Nanobody variants against a bacterial PD-(D/E)XK endonuclease-like protein

The target is a bacterial PD-(D/E)XK endonuclease-like domain-containing protein.

Target sequence: MKKKEDKKSPPYISVSQVRTYLQCGMKYYFRYFEKIQTSPTGPMIRGSSVDKAANDHFDIKADNGFGLKRNDFIDLAVSEHDYNADNAEMDITKQTSRDRLAEISKKYHVTHAQELTPLSKNAVQLKINGDIGLDIPVLGFADLITKDGVVIDNKVRKQNRVNDLTKDIQLVTYADVGNFNKVGIALVTDNKNPKAEIYTAQISDSSKTLVRERIKSVRNGIKKNVFLPAPEGSWYCSEKWCSFWNICPYGDG

Starting nanobody, numbered sequentially like the target: QVQLQESGGGLVQPGGSLRLSCAASGFRFGDDFLSWVRQAPGEGREWVSSIFWDDDFMYYADSVKGRFTIARDNVKNTLYLLMDSLKSDDTAVYYCARTIFEFYPHSWGQGTQVTVSS

Folding the sequences together gives this model.
């Protein structure tokens, strides 16, 4: 009885909420309405560890013109990884994950960390708090705004490619709310021999409008308690890939 | 080294008050999404309150709204939960949590026990 009174959506909307809802309305329901806590995965821990080291690097670089030394950058990322790996559902052994993370962090430092320059100290983890005509604000963090006005998102992925950035909900939303017109992904591949690439795109007013309307549609669905499950056959709707499988009526619940 | 340490729990009568603290070391709270989560005996973990930035957004479970206040002090690097008008239903171990993404905790403390009994 107590939990029914506590079940409602957050008083803000984030890109993570929108992505989750579009992927699976039931996953949104468990994560954001019921607020069921789940453990992070190995890839999430590796990605967030690089992000933490990058944030510190760029904070220092914004003040001093230079960031962390290579070994300090790697040590910070590894320390973050090792602490969080104990609480994660790892895809590989902790030692293998740690070694992979060290290589990923080294690659990020010798490439993106050198090439990217923050616009200012406030352009590192830039707070996004915007009004797109909803009853609630849009909230989030942009990883970095470069001195050239590019909204950067860091990504650690298995494959060295990106989808069409002009349709990327996160980047387009941050460009829209933050009044920027160029976005990019600073990619490092998640493997023992990482590759690094920066992908950029210009963002039009029409792209901003389309993403804004998608967010409004998602908000309307949430307000009406519409939580459609993932499309039938979705690979992520399975015991292996869904943390809510054992409690979901469309899973084993 | 990243650590979270809760304190301030204890035994209190219904209607009483407590202030919980969560001290962080090895990182700055800064822009993190921070939450209080509780777990009653034999229950799953239940979200209590979250704060996004310092004073910008604070939100609460309906069961505690108006009675609990979340706050953070970035100078002391400490998260607080001020609990007033405590009820027996508030009896639980209270954890603070730091998350990668909303509701994906990757760091939290060992918890502090709050017991409300007459």
């Amino acid at each position: 009885m107590k939990k029914k009174e506590d079940k409602k959506s957050p008083p803000y909307i984030s890109v993570s909420q929108v992505r989750t809802y579009l992927q699976c309305g039931m996953k949104y329901y468990f994560r954001y309405f019921e607020k069921i806590q789940t453990s992070p995965t190995g890839p999430m821990i590796r990605g967030s560890s690089v992000d933490k080291a990058a944030n510190d690097h760029f904070d220092i670089k914004a003040d001093n013109g230079f960031g962390l030394k290579r070994n300090d950058f790697i040590d910070l990322a590894v320390s973050e990884h090792d602490y969080n790996a104990d609480n994660a559902e790892m895809d590989i052994t902790k030692q293998t994950s740690r070694d992979r993370l060290a290589e990923i962090s080294k690659k990020y430092h010798v490439t993106h960390a050198q090439e990217l320059t923050p616009l200012s100290k406030n352009a590192v983890q830039l707070k996004i708090n915007g009004d797109i005509g909803l009853d609630i604000p849009v909230l989030g963090f942009a990883d970095l705004i470069t001195k050239d006005g590019v909204v950067i998102d860091n990504k650690v992925r298995k494959q060295n490619r990106v989808n069409d950035l002009t349709k990327d909900i996160q980047l387009v939303t941050y460009a829209d709310v933050g009044n920027f017109n160029k976005v990019g992904i600073a990619l490092v591949t998640d493997n023992k021999n990482p590759k690094a690439e920066i992908y950029t795109a210009q963002i039009s007013d029409s792209s901003k409008t389309l993403v804004r309307e998608r967010i409004k549609s998602v908000r309307n669905g949430i307000k009406k308690n519409v939580f459609l499950p993932a499309p039938e056959g979705s690979w992520y709707c399975s015991e292996k890939w869904c943390s809510f499988w054992n409690i979901c009526p469309y899973g084993d619940g | 080294q990243v650590q979270l340490q809760e304190s301030g729990g204890g035994l209190v009568q219904p209607g009483g008050s407590l202030r919980l603290s969560c001290a962080a070391s090895g990182f700055r709270f800064g822009d993190d999404f921070l939450s209080w989560v509780r777990q009653a005996p034999g229950e799953g973990r239940e979200w209590v309150s979250s704060i996004f930035w310092d004073d910008d957004f604070m939100y609460y479970a309906d069961s505690v709204k108006g009675r609990f206040t979340i706050a953070r002090d970035n100078v002391k690097n400490t998260l607080y939960l001020l609990m007033d008008s405590l009820k027996s239903d508030d009896t639980a171990v209270y954890y603070c949590a730091r998350t990668i993404f909303e509701f994906y905790p990757h760091s939290w403390g060992q918890g502090t026990q709050v017991t409300v009994s007459s």

All structures and effects on binding described here are computed, not measured.

1. In the binder's CDR3 loop, Ile100 touches target Met44 and Ser48, while Tyr104 touches target Met44 and hydrogen-bonds to Arg31. What do I100L and Y104V do? Prediction: The candidate is expected to be a stronger binder and becomes the parent for further substitutions. Leu100 keeps target Met44, and Val104 rests against target Pro40. A compact nonpolar side chain may suit that proline, though either substitution could supply the gain.

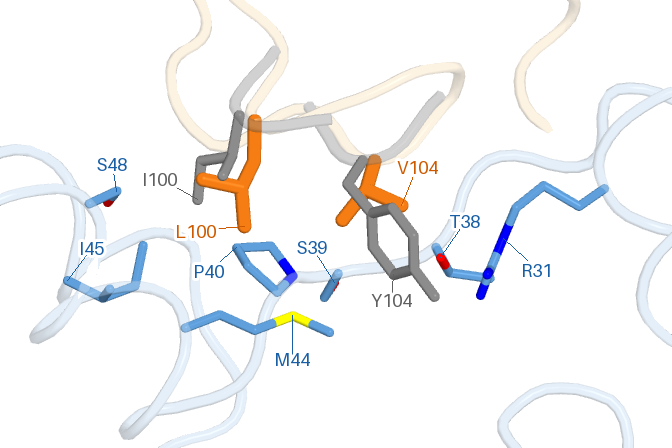
Y104V and I100L near target Arg31, Pro40, Met44 and Ser48, with old side chains gray, new ones orange and target residues blue. Each close-up shows one of several predicted models, with close polar atoms joined by dashes; only those that persist from model to model count as bonds in the text.

2. Binder Tyr59, in CDR2, touches target Pro11 and Lys35. Phe103, in CDR3, lies among target Arg31, Tyr32, Lys35 and Gln37, its backbone hydrogen-bonded to that of Thr38. How do Y59I and F103W fare? Prediction: A weaker binder is expected, so the parent stays. Ile59 keeps only target Pro11, while Trp103 gains target Pro10 but loses Gln37 and Thr38. Neighboring binder residues also change contacts, suggesting that the larger ring shifts the loop.

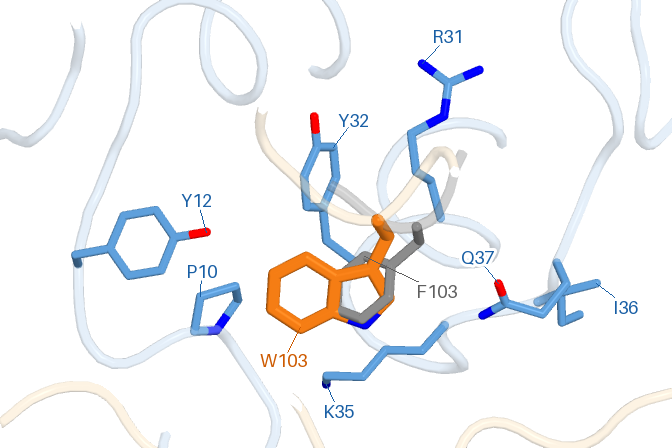
F103W beside target Pro10, Arg31, Tyr32 and Lys35.

3. In CDR3, Phe101 leans on target Arg31 and Met44, and Ser107 on target Tyr83. What follows from F101Y and S107V? Prediction: The candidate is expected to bind about as well as the parent, which is retained. Tyr101 hydrogen-bonds to target Arg31 and touches Ser16 and Met44. Val107 still meets target Tyr83, but binder Trp108 loses its backbone hydrogen bond there, so gains and losses may cancel.

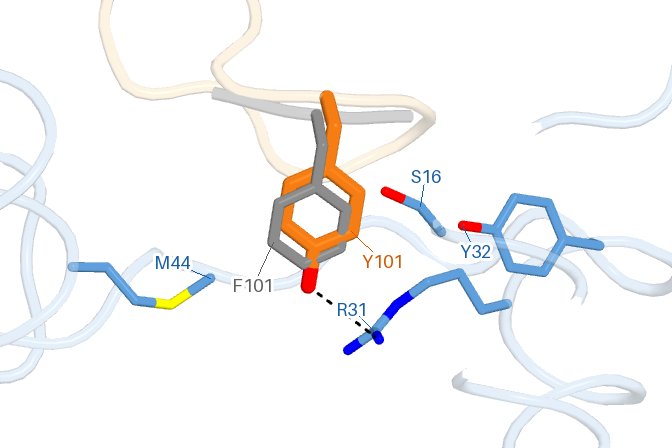
F101Y with target Ser16, Arg31, Tyr32 and Met44.

4. Binder Asp31, in CDR1, touches target Lys52 and Phe141 and hydrogen-bonds to Asn55. Glu102, in CDR3, hydrogen-bonds to target Tyr12 and Ser14 and touches Tyr32. What happens with D31G and E102Q? Prediction: This is expected to be a far weaker binder and is set aside. No reliable arrangement of the complex emerges. Both substitutions remove a negative charge, so disrupted polar contacts are a plausible cause.

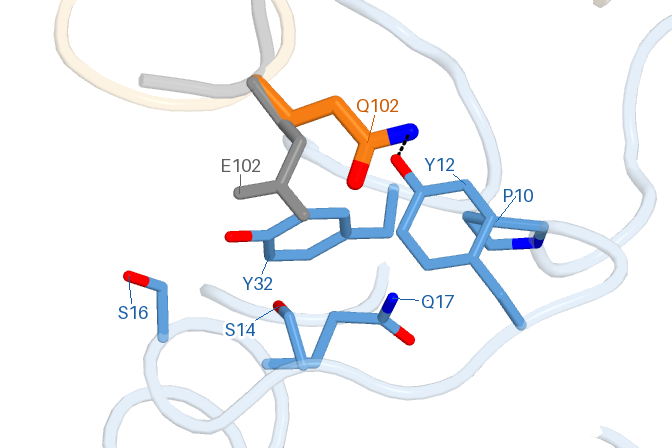
E102Q near target Tyr12, Ser14 and Tyr32.

5. Arg98, in CDR3, forms a salt bridge with target Glu80 but sits near the likewise positive Lys52. What if R98F accompanies F103N, which replaces the ring beside target Arg31 and Tyr32? Prediction: The parent stays, as the candidate is expected to be a much weaker binder. Its placement on the target is uncertain. Losing the salt bridge and the ring may outweigh any relief from repulsion.

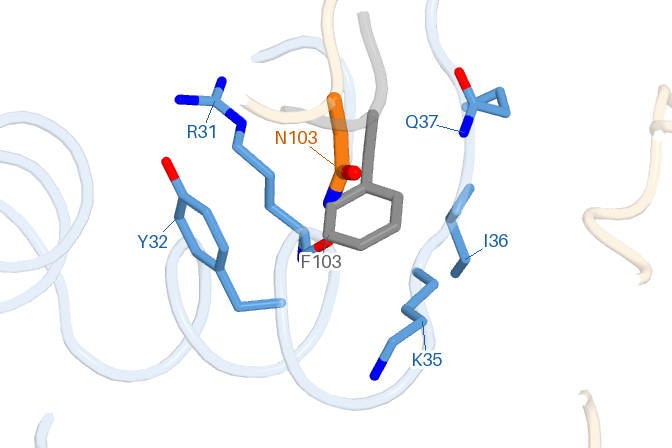
F103N among target Arg31, Tyr32, Lys35 and Gln37.

6. E102S shortens the binder side chain that reaches target Tyr12 and Ser14, and F103V shrinks its neighbor against target Tyr32 and Lys35. How does binding respond? Prediction: A far weaker binder is expected, and neither substitution is kept. The modelled complex is too uncertain to read, but the shorter side chains may fail to reach their partners.

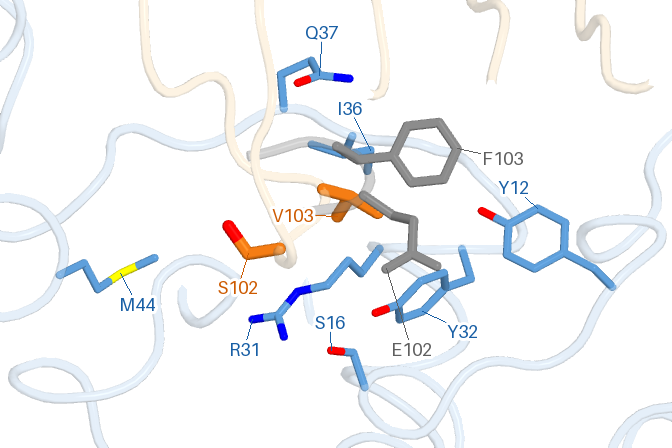
F103V and E102S with target Tyr12, Arg31 and Tyr32.

7. Binder Phe103 lies against target Arg31, Tyr32 and Lys35, and binder Ser107 against target Tyr83. What comes of F103E with S107L? Prediction: The candidate is expected to be a much weaker binder and is dropped. It has no dependable binding position. The target's arginine and lysine may offer their hydrocarbon stems to a ring more readily than their charges to a glutamate, although Leu107 could also contribute.

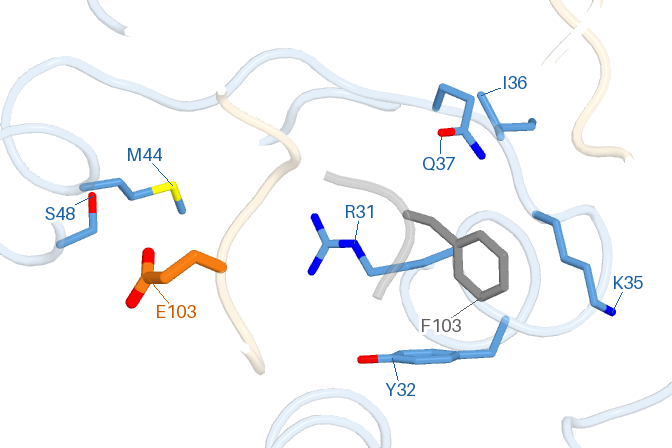
F103E laid onto the parent's pose, near target Arg31, Tyr32 and Lys35.

8. F103H puts a smaller, polar ring in the binder position beside target Arg31, Tyr32, Lys35 and Gln37, while V104M lengthens the side chain on target Pro40. Where does this pair land? Prediction: It is expected to make a weaker binder, leaving the parent in place. His103 holds only target Lys35, and Met104 exchanges target Pro40 for Thr38 and Met44. Reduced packing and the lost backbone bond from position 103 to target Thr38 probably matter.

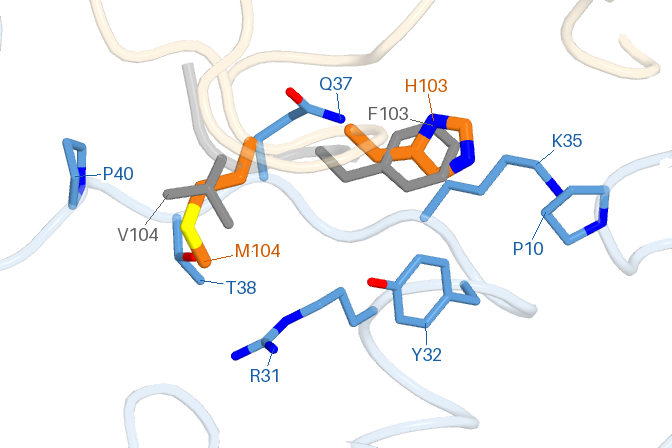
F103H and V104M near target Tyr32, Lys35, Thr38 and Pro40.

9. In CDR3, Pro105 only grazes target Gln37, Thr38 and Pro40, while His106 hydrogen-bonds to target Asn84 and, through its backbone, Asn87. What do P105I and H106A bring? Prediction: The candidate is expected to be a far stronger binder and becomes the parent. Ile105 touches target Gln37, and its backbone bonds to target Asn87 and the Thr38 backbone. Ala106 makes little contact, and binder Asp62 gains a salt bridge with target Lys8. Proline lacks a backbone NH, so replacing it may let the chains pair more fully, though neither substitution is tested alone.

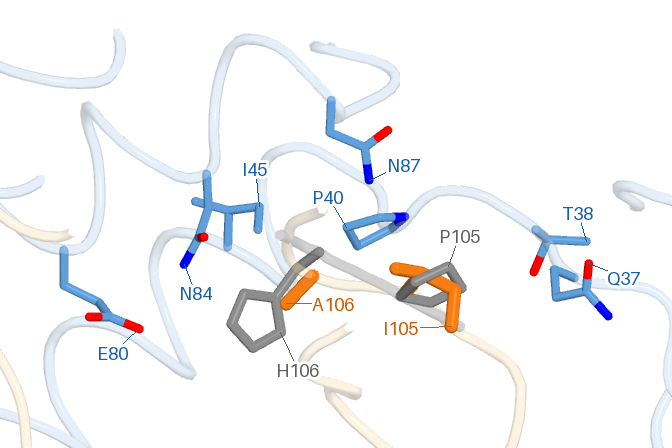
H106A and P105I with target Gln37, Thr38, Asn84 and Asn87.

10. In CDR2, Trp53 covers target strand residues Lys127, Leu139 and Phe141, while binder Asp56 scarcely reaches Lys127. What is the effect of W53P and D56Y? Prediction: A stronger binder is expected, and both substitutions carry forward. Pro53 keeps target Phe141. Tyr56 spreads over target Lys127, Asn129 and Phe141 and hydrogen-bonds to the Ile128 backbone, while binder Asp54 gains a salt bridge with Lys127. Relocating the aromatic ring seems to fit the loop better to these strands.

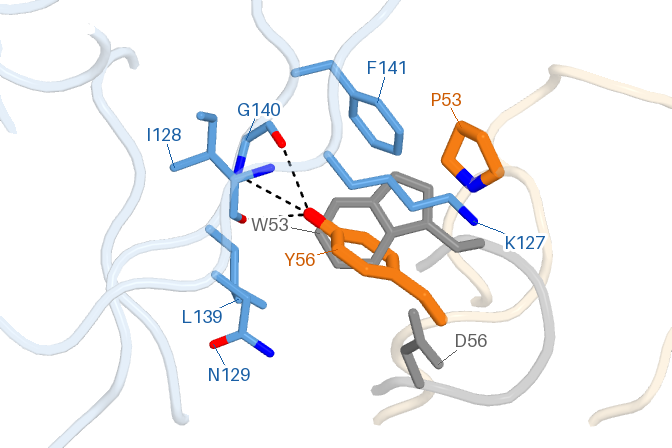
D56Y and W53P against target Lys127, Ile128, Asn129 and Phe141.

11. Binder Phe52, also in CDR2, touches target Tyr12 and Leu139, and binder Tyr56 covers target Lys127, Asn129 and Phe141. How do F52Y and Y56H compare? Prediction: The result is expected to be a weaker binder than the parent, which stands. Tyr52 hydrogen-bonds to the target backbone at Leu139 and Gly140, but His56 finds no lasting contact. The new bonds apparently cannot make up for losing Tyr56.

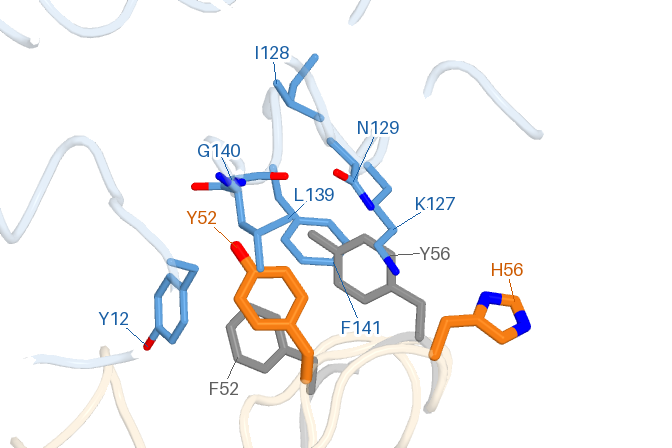
F52Y and Y56H near target Tyr12, Lys127, Leu139 and Gly140.

12. Binder Pro53 rests on target Phe141, and binder Phe103 on target Arg31, Tyr32 and Lys35. What about P53K with F103W? Prediction: This candidate is expected to be a much weaker binder and goes no further. Lys53 keeps target Phe141, but binder Asp54 loses its salt bridge to target Lys127, perhaps disturbed by the added positive charge. Trp103 trades target Arg31 for Pro10 and Gln37, suggesting that the larger ring sits differently.

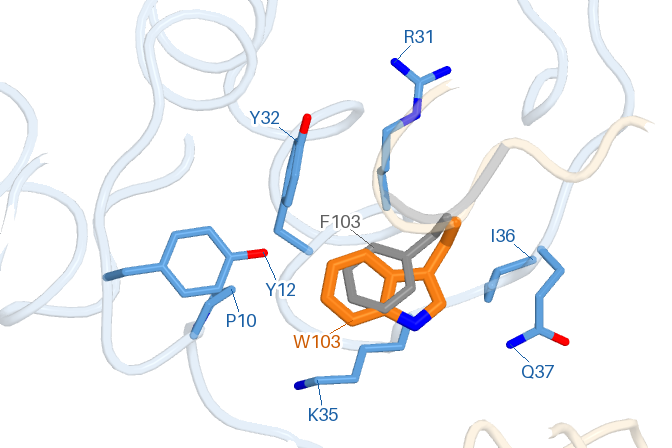
F103W with target Pro10, Arg31, Tyr32 and Gln37.

13. In the parent, Pro53 meets target Phe141, while Ala106 touches target Asn84 and bonds through its backbone to Asn87. What do P53W and A106V change? Prediction: A weaker binder is expected, so the parent is kept. Trp53 regains target Lys127 and Leu139, but binder Asp54 no longer nestles against Lys127. Val106 keeps target Asn84 and loses the Asn87 bond. Extra bulk at either position may displace useful contacts.

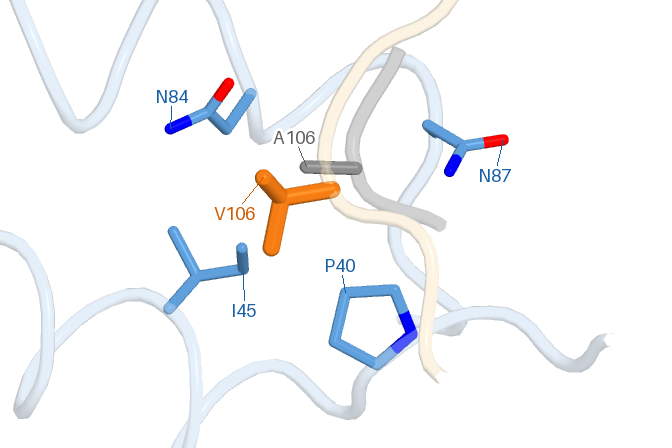
A106V beside target Pro40, Asn84 and Asn87.

14. Y56D replaces the binder ring on target Lys127, Asn129 and Phe141, and F103L the one on target Arg31, Tyr32 and Lys35. How does this candidate do? Prediction: It is expected to be a weaker binder and is not adopted. Binder Asp56 makes only a salt bridge with target Lys127. Leu103 touches target Lys35 and Gln37 and keeps the Thr38 backbone bond, but loses Arg31 and Tyr32. The charge pair seems a poor exchange for the rings' broad contact.

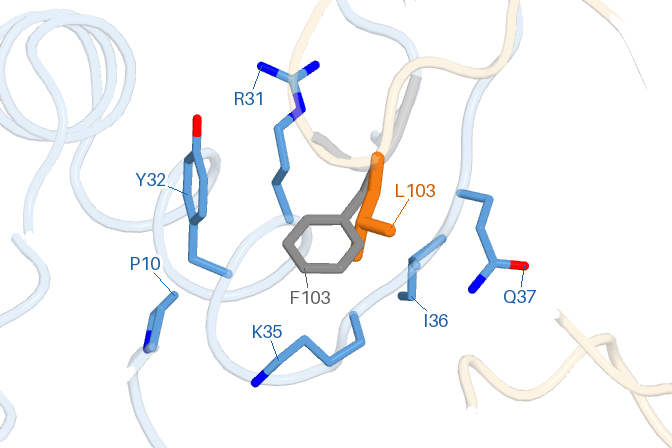
F103L among target Arg31, Tyr32, Lys35 and Gln37.

15. Phe57, in CDR2, spans target Pro11, Tyr12 and Leu139, while binder Val104 sits on target Pro40. What results from F57I and V104N? Prediction: The pair is expected to give a far weaker binder, and the parent remains. Ile57 retains only target Leu139. Asn104 keeps target Pro40 and adds hydrogen bonds to Thr38 and the Ser39 backbone. Lost aromatic packing, or the cost of stripping water from asparagine, may outweigh those bonds.

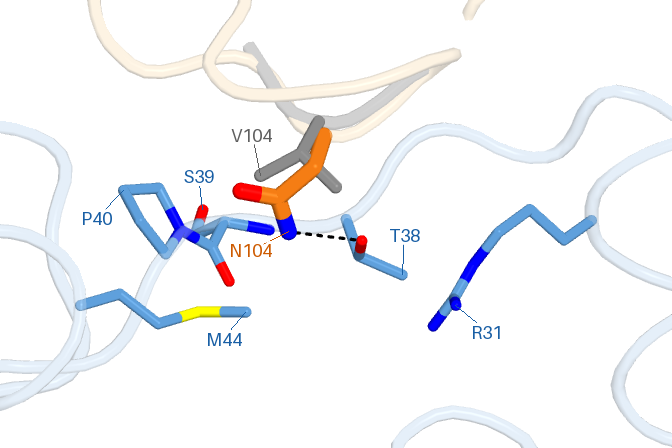
V104N near target Thr38, Ser39 and Pro40.

16. Binder Phe52 contacts target Tyr12 and Leu139, and binder Phe103 contacts target Arg31, Tyr32 and Lys35. Where do F52Y and F103R lead? Prediction: A much weaker binder is expected, and the parent is unchanged. Tyr52 adds a hydrogen bond to target Tyr12 and reaches Phe141, which binder Tyr56 loses. Arg103 gives up target Tyr32 and brings positive charge close to Lys35, so repulsion probably contributes.

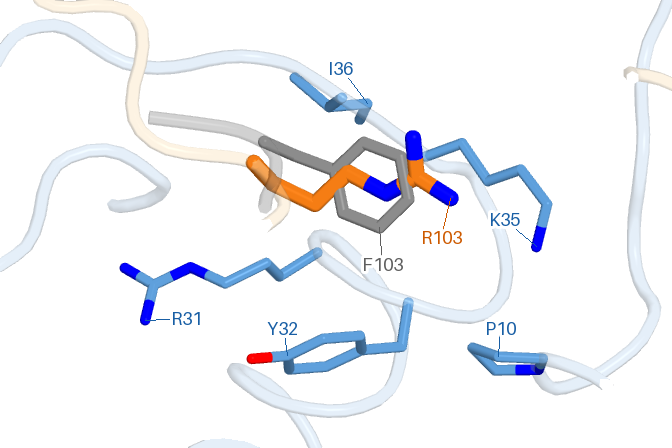
F103R beside target Arg31, Tyr32 and Lys35.

The best design overall is candidate 10, which carries W53P, D56Y, I100L, Y104V, P105I and H106A. It is expected to be a far stronger binder than the starting nanobody, and its interface is modelled with confidence.

Final sequence: QVQLQESGGGLVQPGGSLRLSCAASGFRFGDDFLSWVRQAPGEGREWVSSIFPDDYFMYYADSVKGRFTIARDNVKNTLYLLMDSLKSDDTAVYYCARTLFEFVIASWGQGTQVTVSS

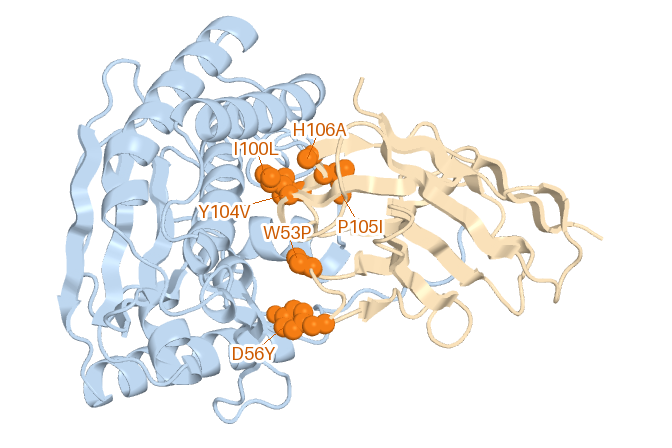
The whole final complex, with the target pale blue, the binder pale orange and side chains that differ from the start as orange spheres.

The predictions favor a CDR3 that combines polar anchors with close packing. Binder Glu102 offers a carboxylate to target Tyr12, Ser14 and Tyr32, and binder Arg98 pairs with target Glu80. Binder Phe103 fits against target Arg31, Tyr32 and Lys35. Every candidate replacing it is predicted to bind more weakly, though each also carries another substitution. Further along, the favored binder residues are a compact nonpolar Val104 on target Pro40, an Ile105 whose backbone pairs with target Thr38, and a small Ala106 beside target Asn84.

In CDR2, the predictions favor aromatic rings: Phe52, Phe57 and Tyr59 over the target patch of Pro11, Tyr12 and Leu139, and Tyr56 across target Lys127, Asn129 and Phe141. A compact Pro53 may leave binder Asp54 room to settle against Lys127. They disfavor trading these rings for smaller side chains, placing charge at binder position 103 or lysine at 53, and giving up broad packing for an added hydrogen bond or salt bridge.